The target is a GatB/YqeY domain-containing protein from a Caldilineaceae bacterium: MSIIILRERMSQDLRTAMKHRDKVAVSLLRTLMATLDNAEAVAVDHANLPKVPTTERYEVARKELTPDEIQQLLERELADRQCTRNEYVALGLTEEVTRLETEIELIAAYL

The starting design is a 91-residue minibinder: MNLKELVIKLAESISDPEEYEEAAEEFKEEVRKEYEENPDATEDELIDLQIEMFDVANEAAREFGLSDDELEKIDDAIADVYFELLDELSQ

Folding the sequences together gives this model.
Amino acid sequence: MSIIILRERMSQDLRTAMKHRDKVAVSLLRTLMATLDNAEAVAVDHANLPKVPTTERYEVARKELTPDEIQQLLERELADRQCTRNEYVALGLTEEVTRLETEIELIAAYL
Amino acid sequence: MNLKELVIKLAESISDPEEYEEAAEEFKEEVRKEYEENPDATEDELIDLQIEMFDVANEAAREFGLSDDELEKIDDAIADVYFELLDELSQ
Repeated sequence: MSIIILRERMSQDLRTAMKHRDKVAVSLLRTLMATLDNAEAVAVDHANLPKVPTTERYEVARKELTPDEIQQLLERELADRQCTRNEYVALGLTEEVTRLETEIELIAAYL
Repeated sequence: MNLKELVIKLAESISDPEEYEEAAEEFKEEVRKEYEENPDATEDELIDLQIEMFDVANEAAREFGLSDDELEKIDDAIADVYFELLDELSQ
């Protein structure tokens, strides 16, 4: 799934969550969208070019996430929450477990 | 102050609980004022405004170097205010 299609799906899901006042889903989607933005904002390379005497500048290509990179990112987010859920189960934190299970399902829907 | 300036103030004041709480109350009052001045507001228009405030919060968090937890706190404050209005529209 391309990053453009994923962002459009997440934007539609965010609006749906807002219409339902689903605070857990809104918070998760905002976090995922920010994570994707940060991953794409990373500079890919530094040009080792001679100095240009004018106002010309070299622009590093923005890293566009590939479908494999998107999947790895989402799987990492999923794994982190699964780990935290297991800790909260052991502590008996039922409300937090329920919130994390909701987040896990939402992330899995994009995989 | 307008809504965007108040969201920036939330981000700017996040480390000072008294200033943050004052900014949060001011934001809530300004959102309600603008809603009352626009009696034709639809659900989609309120959602569009909430998304706009989320985007302002994200930009401000980047400028001030806020943590993910600090941005989440600001997003939650924005959502709380707008969810109240959405509930009132449903009544």

The site is mostly helical, with the target's hydrophobic Met18 and Val26 lying among positively charged Arg15, Lys19, Arg21, Lys23 and Arg30. The binder meets it with its third and fourth helices. All structures and binding effects here come from computation; none was measured at the bench.

Each round alters the incumbent, the best design so far. Replaced residues always belong to the binder, and their contact partners to the target.

## Round 1: Position 72

What does Glu72→Lys do in helix 4, where the glutamate hydrogen-bonds to the target's Ser27?

Result: The design is predicted to bind better and becomes the incumbent. Lysine keeps that bond, while binder Asn58 gains one to Asp37 and binder Asp55 loses its salt bridge to Arg30. These mixed changes offer no clear explanation.

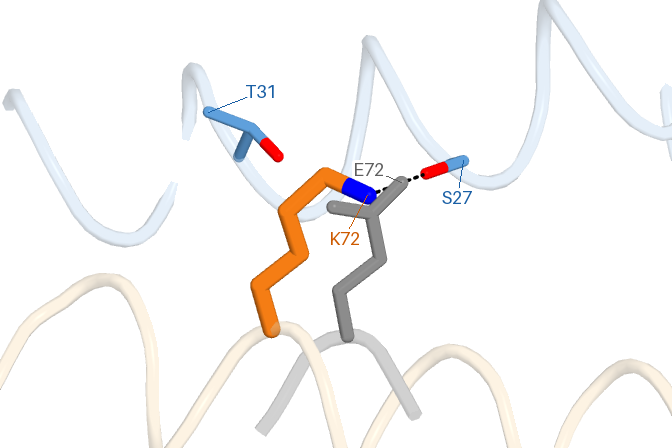
Glu72→Lys near Ser27 and Thr31, with the old side chain gray, the new one orange and target residues blue. The close-ups each come from a single predicted structure, whose polar contacts are dashed; the text goes by what most predictions agree on, which may be fewer bonds.

## Round 2: Positions 44, 47, 62 and 86

How does Asp44→Gly + Ile47→Leu + Arg62→Tyr + Leu86→Phe fare? In helix 3, Asp44 forms salt bridges with Arg15 and Lys19, Ile47 touches both plus Met18, and Arg62 lies near the target's own Arg62. In helix 4, Leu86 rests against Arg21.

Result: The set is predicted to be harmful. Leu47 keeps the same partners, but Gly44 and Tyr62 have none, and Phe86 only grazes Arg21. The lost salt bridges are a plausible cause.

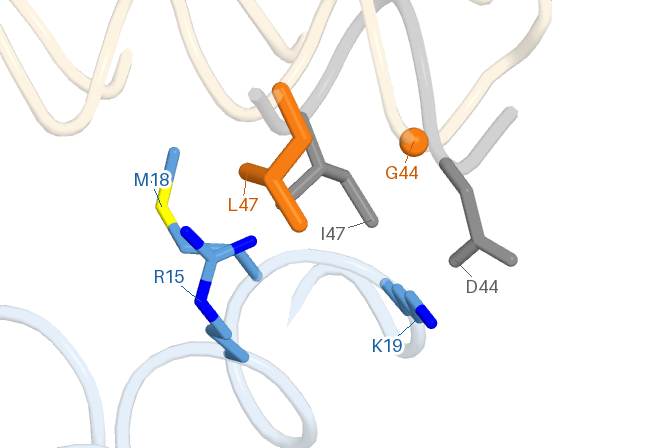
Ile47→Leu and Asp44→Gly beside target Arg15, Met18 and Lys19.

## Round 3: Positions 62, 80, 82 and 86

Binder Asp80 pairs with Lys23, Tyr82 touches Met18, Leu86 touches Arg21, and Arg62 faces a like charge. What follows from Arg62→Phe + Asp80→Asn + Tyr82→Arg + Leu86→Pro?

Result: This variant is predicted to bind far worse. The Lys23 salt bridge disappears, Arg82 sits near positive Arg21, and Phe62 and Pro86 hold no contact. Proline may also disturb helix 4.

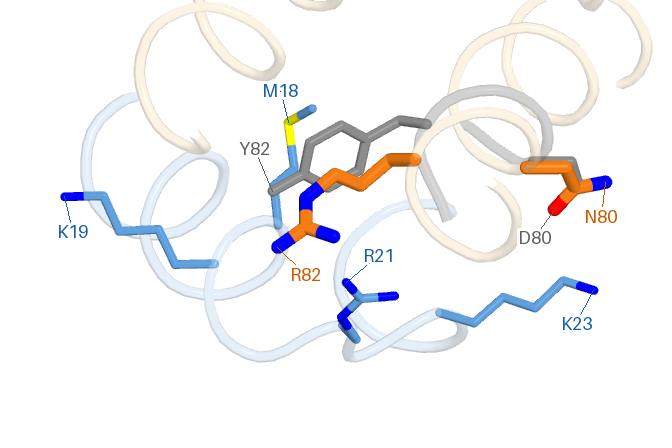
Tyr82→Arg and Asp80→Asn with target Met18, Lys19, Arg21 and Lys23.

## Round 4: Positions 44, 62, 72 and 79

What about Asp44→Met + Arg62→Lys + Lys72→Gly + Ala79→Leu? Asp44 bridges Arg15 and Lys19, Arg62 neighbors target Arg62, Lys72 bonds to Ser27, and Ala79 just reaches Val26.

Result: The combination is predicted to be very damaging. Met44 leans on Lys19 and Leu79 on Val26, while Lys62 and Gly72 lack partners. Losing the acid at 44 and putting flexible glycine in a helix may both contribute.

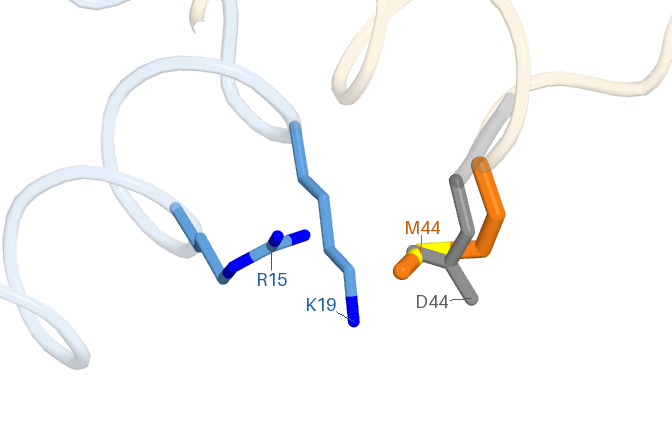
Asp44→Met beside target Arg15 and Lys19.

## Round 5: Positions 51, 58 and 68

Binder Ile51 lies against Arg15, while Asn58 and Asp68 hydrogen-bond to Asp37 and Asn38, respectively. Does Ile51→Leu + Asn58→Gln + Asp68→Gln change anything?

Result: The replacements are predicted to be tolerated, without displacing the incumbent. Leu51 turns to Leu14 and Met18, Gln68 bonds to Thr35, and Gln58 makes only glancing contacts. The exchanges seem to cancel out.

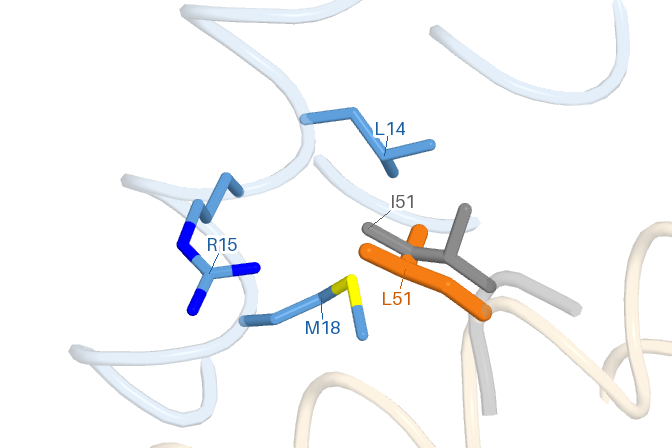
Ile51→Leu among target Leu14, Arg15 and Met18.

## Round 6: Positions 51, 75 and 82

What is the effect of Ile51→Leu + Asp75→Asn + Tyr82→Arg? Ile51 touches Arg15, Asp75 forms a salt bridge with Arg30, and Tyr82 meets Met18.

Result: Predicted binding is about the same, and the incumbent stays. Leu51 contacts Leu14, Arg82 skims Met18, and Asn75 remains against Arg30 without the charge pairing. That salt bridge appears dispensable.

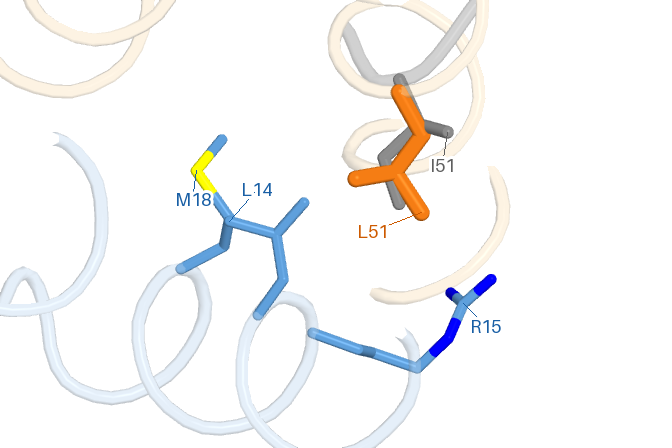
Ile51→Leu with target Leu14, Arg15 and Met18.

## Round 7: Positions 50, 58 and 87

Binder Gln50 touches Met18, Asn58 bonds to Asp37, and Asp87 pairs with Arg21. How does Gln50→Ala + Asn58→Gln + Asp87→Asn compare?

Result: The trio is predicted to be advantageous and is carried forward. The longer Gln58 hydrogen-bonds to both Arg30 and Asp37, and Asn87 bonds to Arg21. Ala50 hardly reaches Met18, but binder Phe83 now meets it, and binder Phe54 meets Val26. Better seating of these rings may help, though no replacement can be singled out; Gln58 also appeared in the neutral round 5.

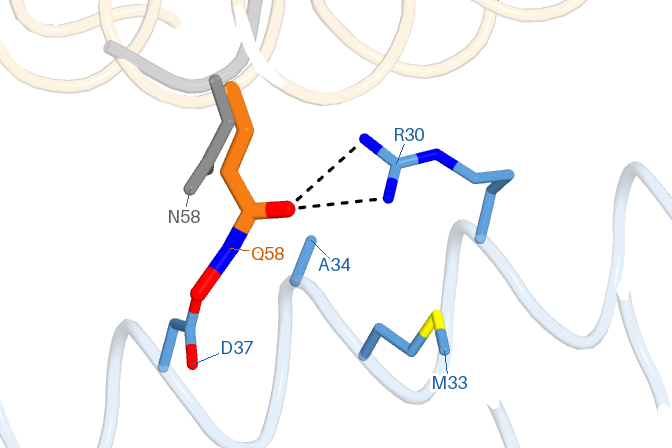
Asn58→Gln near target Arg30, Met33, Ala34 and Asp37.

## Round 8: Positions 68, 71, 75 and 79

What happens along helix 4 with Asp68→Gln + Leu71→Phe + Asp75→Val + Ala79→Leu? Asp75 pairs with Arg30, while Asp68, Leu71 and Ala79 lightly brush Asn38, Ala34 and Val26, respectively.

Result: Predicted to bind better, this design takes over as incumbent. Gln68 touches Thr31 and hydrogen-bonds to Thr35 and Glu77. Phe71 covers Arg30, Thr31 and Ala34, Val75 rests on Arg30, and Leu79 reaches Met18, Val26 and Ser27. Arginine has a greasy stem as well as a charged tip, so a less acidic, more hydrophobic face may suit it, especially as binder Asp55 regains its salt bridge to Arg30.

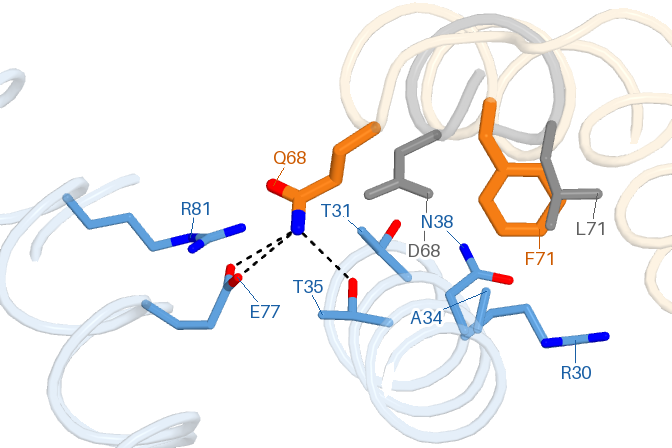
Asp68→Gln and Leu71→Phe with target Arg30, Thr31, Ala34, Thr35, Asn38, Glu77 and Arg81.

## Round 9: Position 79

Binder Leu79 now contacts Met18, Val26 and Ser27. What does the lone reversal Leu79→Ala do?

Result: It is predicted to be harmless, though the incumbent keeps leucine. Alanine scarcely reaches Val26, but binder Phe83 and Leu86 pick up Val26 and Met18, respectively. Neighbors apparently compensate for the smaller side chain.

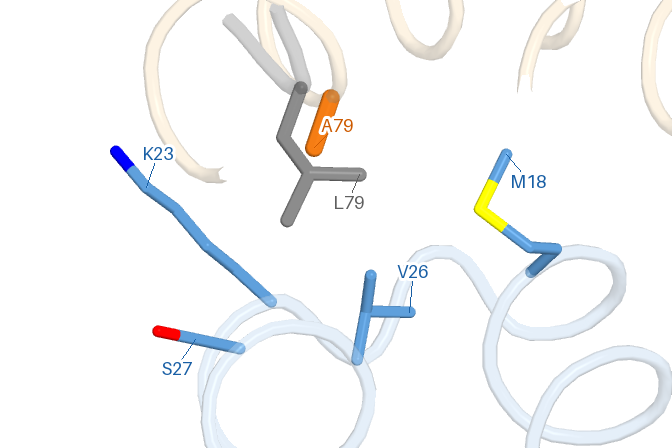
Leu79→Ala facing target Met18, Lys23, Val26 and Ser27.

## Round 10: Positions 44, 68 and 79

How does Asp44→Glu + Gln68→Leu + Leu79→Ala fare? Asp44 bridges Arg15 and Lys19, Gln68 bonds to Thr35 and Glu77, and Leu79 sits on the patch around Val26.

Result: The variant is predicted to bind about as well and is not adopted. Glu44 preserves both salt bridges, suggesting that charge matters more than length there. Leu68 and Ala79 make only faint contacts, so the hydrogen bonds of Gln68 look optional.

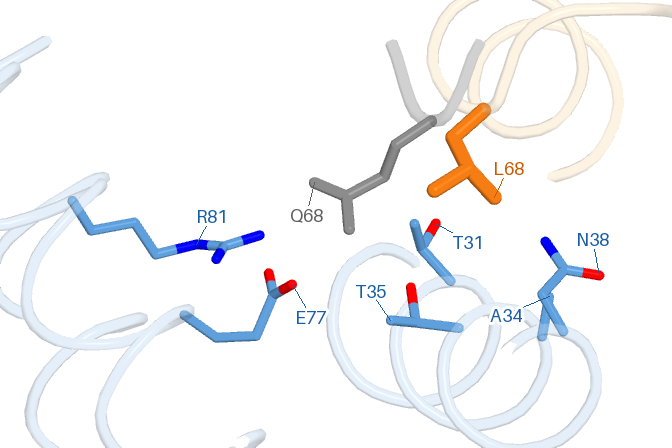
Gln68→Leu near target Thr31, Ala34, Thr35, Asn38, Glu77 and Arg81.

## Round 11: Positions 43, 51, 55 and 79

Binder Glu43 pairs with Arg21 and Asp55 with Arg30, Ile51 grazes Leu14 and Arg15, and Leu79 covers the Val26 patch. What comes of Glu43→Tyr + Ile51→Ala + Asp55→Glu + Leu79→Val?

Result: Together they are predicted to be tolerated, leaving the incumbent in place. Glu55 retains the salt bridge and Val79 touches Lys23 and Val26. Tyr43 and Ala51 make little or no contact, which suggests that these two positions bear little load.

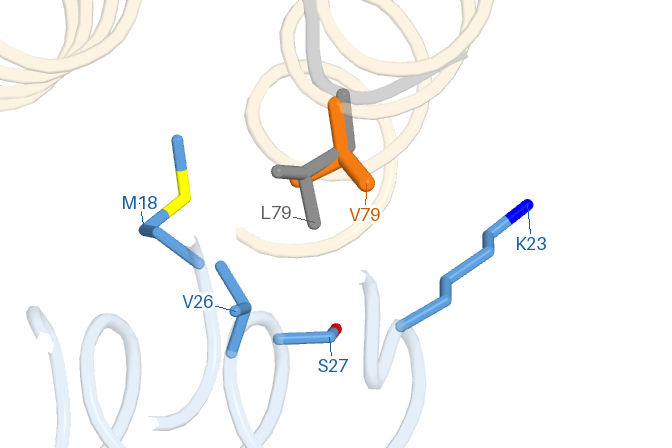
Leu79→Val facing target Met18, Lys23, Val26 and Ser27.

## Round 12: Positions 44, 68, 71 and 79

What about Asp44→Glu + Gln68→Leu + Phe71→Leu + Leu79→Ala? This repeats round 10 and also removes the ring lying over the target's Arg30, Thr31 and Ala34.

Result: No real change in binding is predicted, and the incumbent stands. Glu44 holds its bridges, while the other three only skim the target. Much of round 8 is undone here, so its gain may owe more to Val75, or to the removal of Asp68, than to the larger side chains.

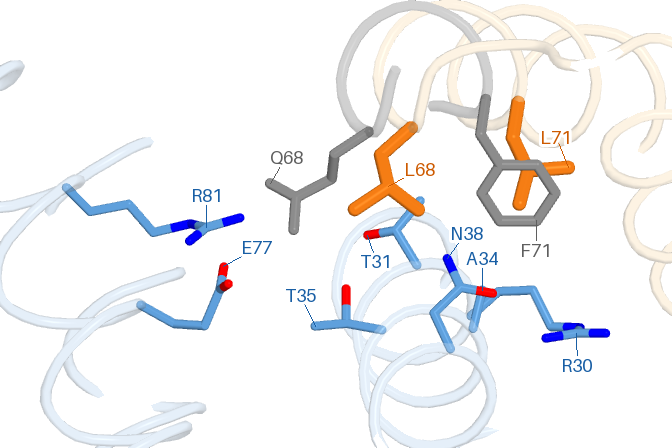
Gln68→Leu and Phe71→Leu with target Arg30, Thr31, Ala34, Thr35, Asn38, Glu77 and Arg81.

## Round 13: Positions 79, 83 and 86

Binder Leu79 covers the Val26 patch, Phe83 nestles among Met18, Arg21, Asp22 and Lys23, and Leu86 has a backbone hydrogen bond with Arg21. What does Leu79→Phe + Phe83→His + Leu86→Val do?

Result: The design is predicted to bind much worse, and the binder shifts on the target. Phe79 meets Met18 and Arg30, His83 and Val86 disengage, and binder Asp44 loses both salt bridges. Extra bulk at 79 combined with a looser hold on the target's Arg21 loop could be responsible.

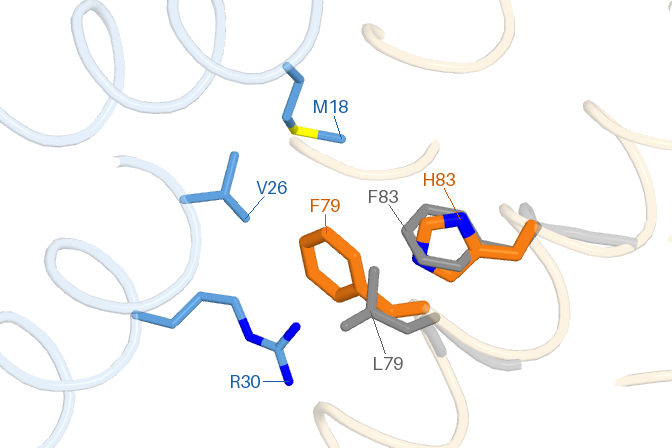
Leu79→Phe and Phe83→His near target Met18, Val26 and Arg30, with the old binder overlaid on the new pose.

## Round 14: Positions 43, 54, 76 and 80

How does Glu43→Asp + Phe54→Tyr + Asp76→Gln + Asp80→Trp compare? Glu43 pairs with Arg21, and Phe54 contacts Met18, Val26 and Arg30. Asp76 bonds to Ser27 and touches Lys23, the salt-bridge partner of Asp80.

Result: This set is predicted to be severely harmful. Tyr54 keeps the same partners and Trp80 lies against Lys23, but both salt bridges and the Ser27 bond vanish. Leaving Lys23 without its acid may be costly, as may placing a hydroxyl in a hydrophobic patch.

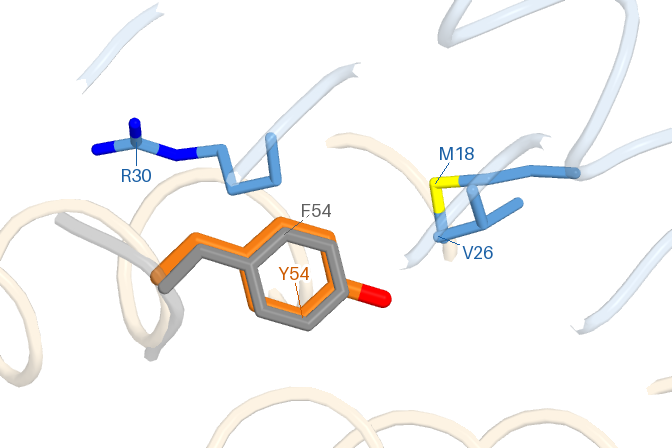
Phe54→Tyr against target Met18, Val26 and Arg30.

## Round 15: Position 76

Binder Asp76 touches Lys23 and hydrogen-bonds to Ser27. Does removing its charge with Asp76→Asn matter?

Result: The replacement is predicted to be harmless but is not kept. Similar in shape, asparagine makes both contacts, so the charge seems unnecessary.

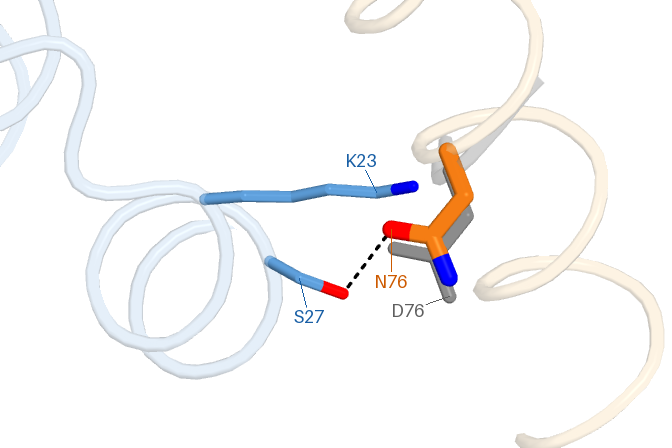
Asp76→Asn beside target Lys23 and Ser27.

## Round 16: Positions 44, 47, 72 and 86

What follows from Asp44→Pro + Ile47→Leu + Lys72→His + Leu86→Ile? Asp44 and Ile47 both engage Arg15 and Lys19, with Ile47 also on Met18. Lys72 sits near positive Arg99, and Leu86 has its backbone bond with Arg21.

Result: The variant is predicted to bind worse. His72 touches Ser27 and Ile86 touches Arg21, but Pro44 has no partner and Leu47 lets go of Lys19. The missing acid at 44 is again a suspect.

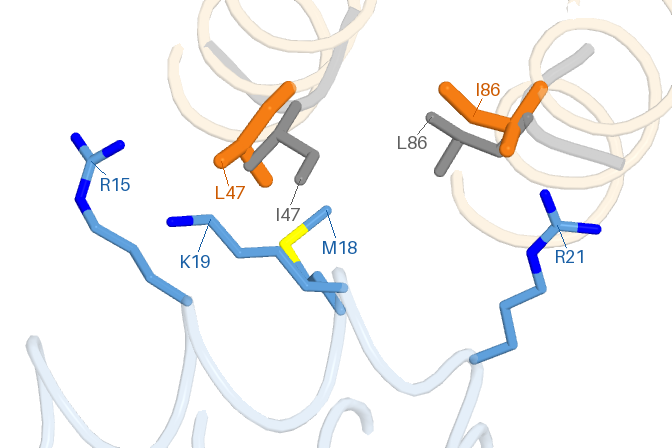
Ile47→Leu and Leu86→Ile with target Arg15, Met18, Lys19 and Arg21.

## Round 17: Positions 75, 76, 80 and 87

Binder Val75 rests on Arg30, Asp76 contacts Lys23 and Ser27, Asp80 pairs with Lys23, and Asn87 grazes Arg21. What is the effect of Val75→Asp + Asp76→Tyr + Asp80→Gln + Asn87→Gln?

Result: These replacements are predicted to be damaging. Asp75 restores a salt bridge to Arg30, but the other three lose touch with the target. The restored bridge probably cannot make up for releasing Lys23 and Ser27.

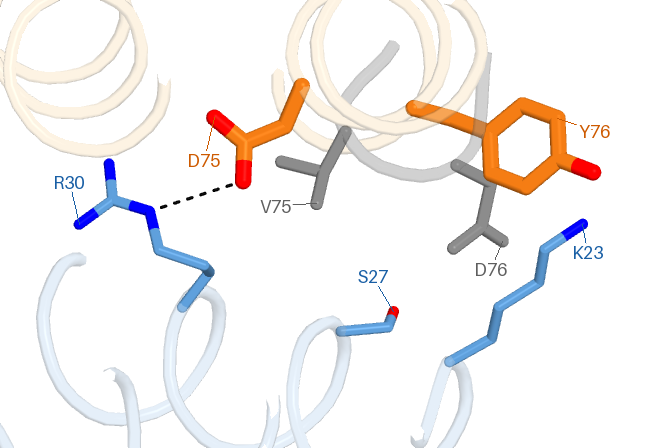
Val75→Asp and Asp76→Tyr near target Lys23, Ser27 and Arg30.

## Round 18: Positions 68, 80, 83 and 90

How does Gln68→Arg + Asp80→Glu + Phe83→Val + Ser90→Gln fare? Gln68 bonds to Thr35 and Glu77, Asp80 pairs with Lys23, Phe83 spans Met18 and the Arg21 loop, and Ser90 bonds to Arg21.

Result: Binding is predicted to be about level, so the incumbent remains. Arg68 forms a salt bridge with Glu77, Glu80 keeps the one to Lys23, and Val83 still touches Arg21 and Lys23, although Gln90 is unengaged. An acid at 80 and a smaller hydrophobic group at 83 may suffice.

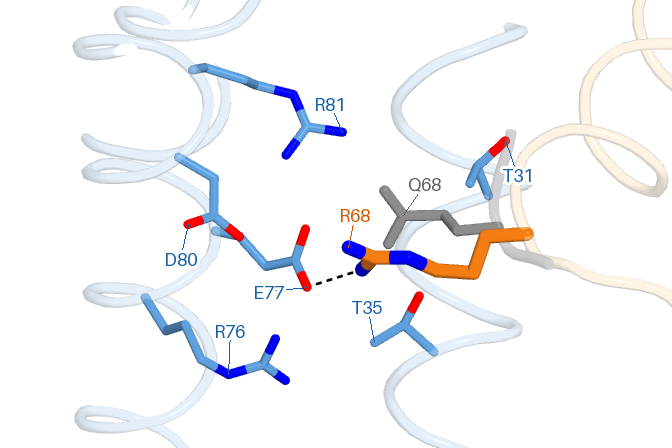
Gln68→Arg with the target's Thr31, Thr35, Arg76, Glu77, Asp80 and Arg81.

## The resulting design

The best design overall comes from round 8: MNLKELVIKLAESISDPEEYEEAAEEFKEEVRKEYEENPDATEDELIDLAIEMFDVAQEAAREFGLSQDEFKKIVDAILDVYFELLNELSQ

It carries Gln50→Ala + Asn58→Gln + Asp68→Gln + Leu71→Phe + Glu72→Lys + Asp75→Val + Ala79→Leu + Asp87→Asn. It is predicted to bind far better than the start, with a confidently modelled interface.

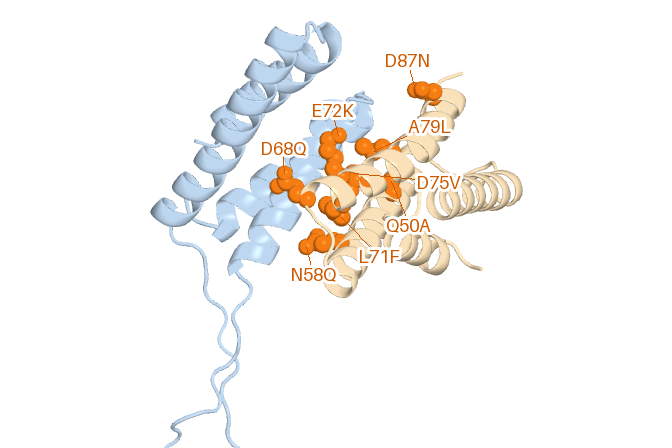
The final complex, with the target pale blue, the binder pale orange and side chains that differ from the start as orange spheres.

## What this target wants

The predictions favor a hydrophobic center, with binder Ile47, Phe54 and Phe83 around the target's Met18, flanked by well-placed acids. Those at binder positions 44 (facing Arg15 and Lys19) and 80 (facing Lys23) look most important. Aspartate or glutamate serves at either, and every variant lacking one of these acids is predicted to bind worse, though each carries other changes too.

Around the target's Arg30, the favored binder offers an acid at 55, a hydrogen-bonding glutamine at 58 and a nonpolar valine at 75. Lysine in place of glutamate at 72 is the only replacement predicted to be helpful in isolation. Binder positions 51, 68 and 71 are more forgiving, 76 accepts asparagine, and 79 takes alanine, valine or leucine.

On the evidence of combined replacements, the predictions argue against glycine or proline in the contact helices, aromatic bulk at binder positions 76, 79 or 80, and replacing Leu86 beside the target's Arg21.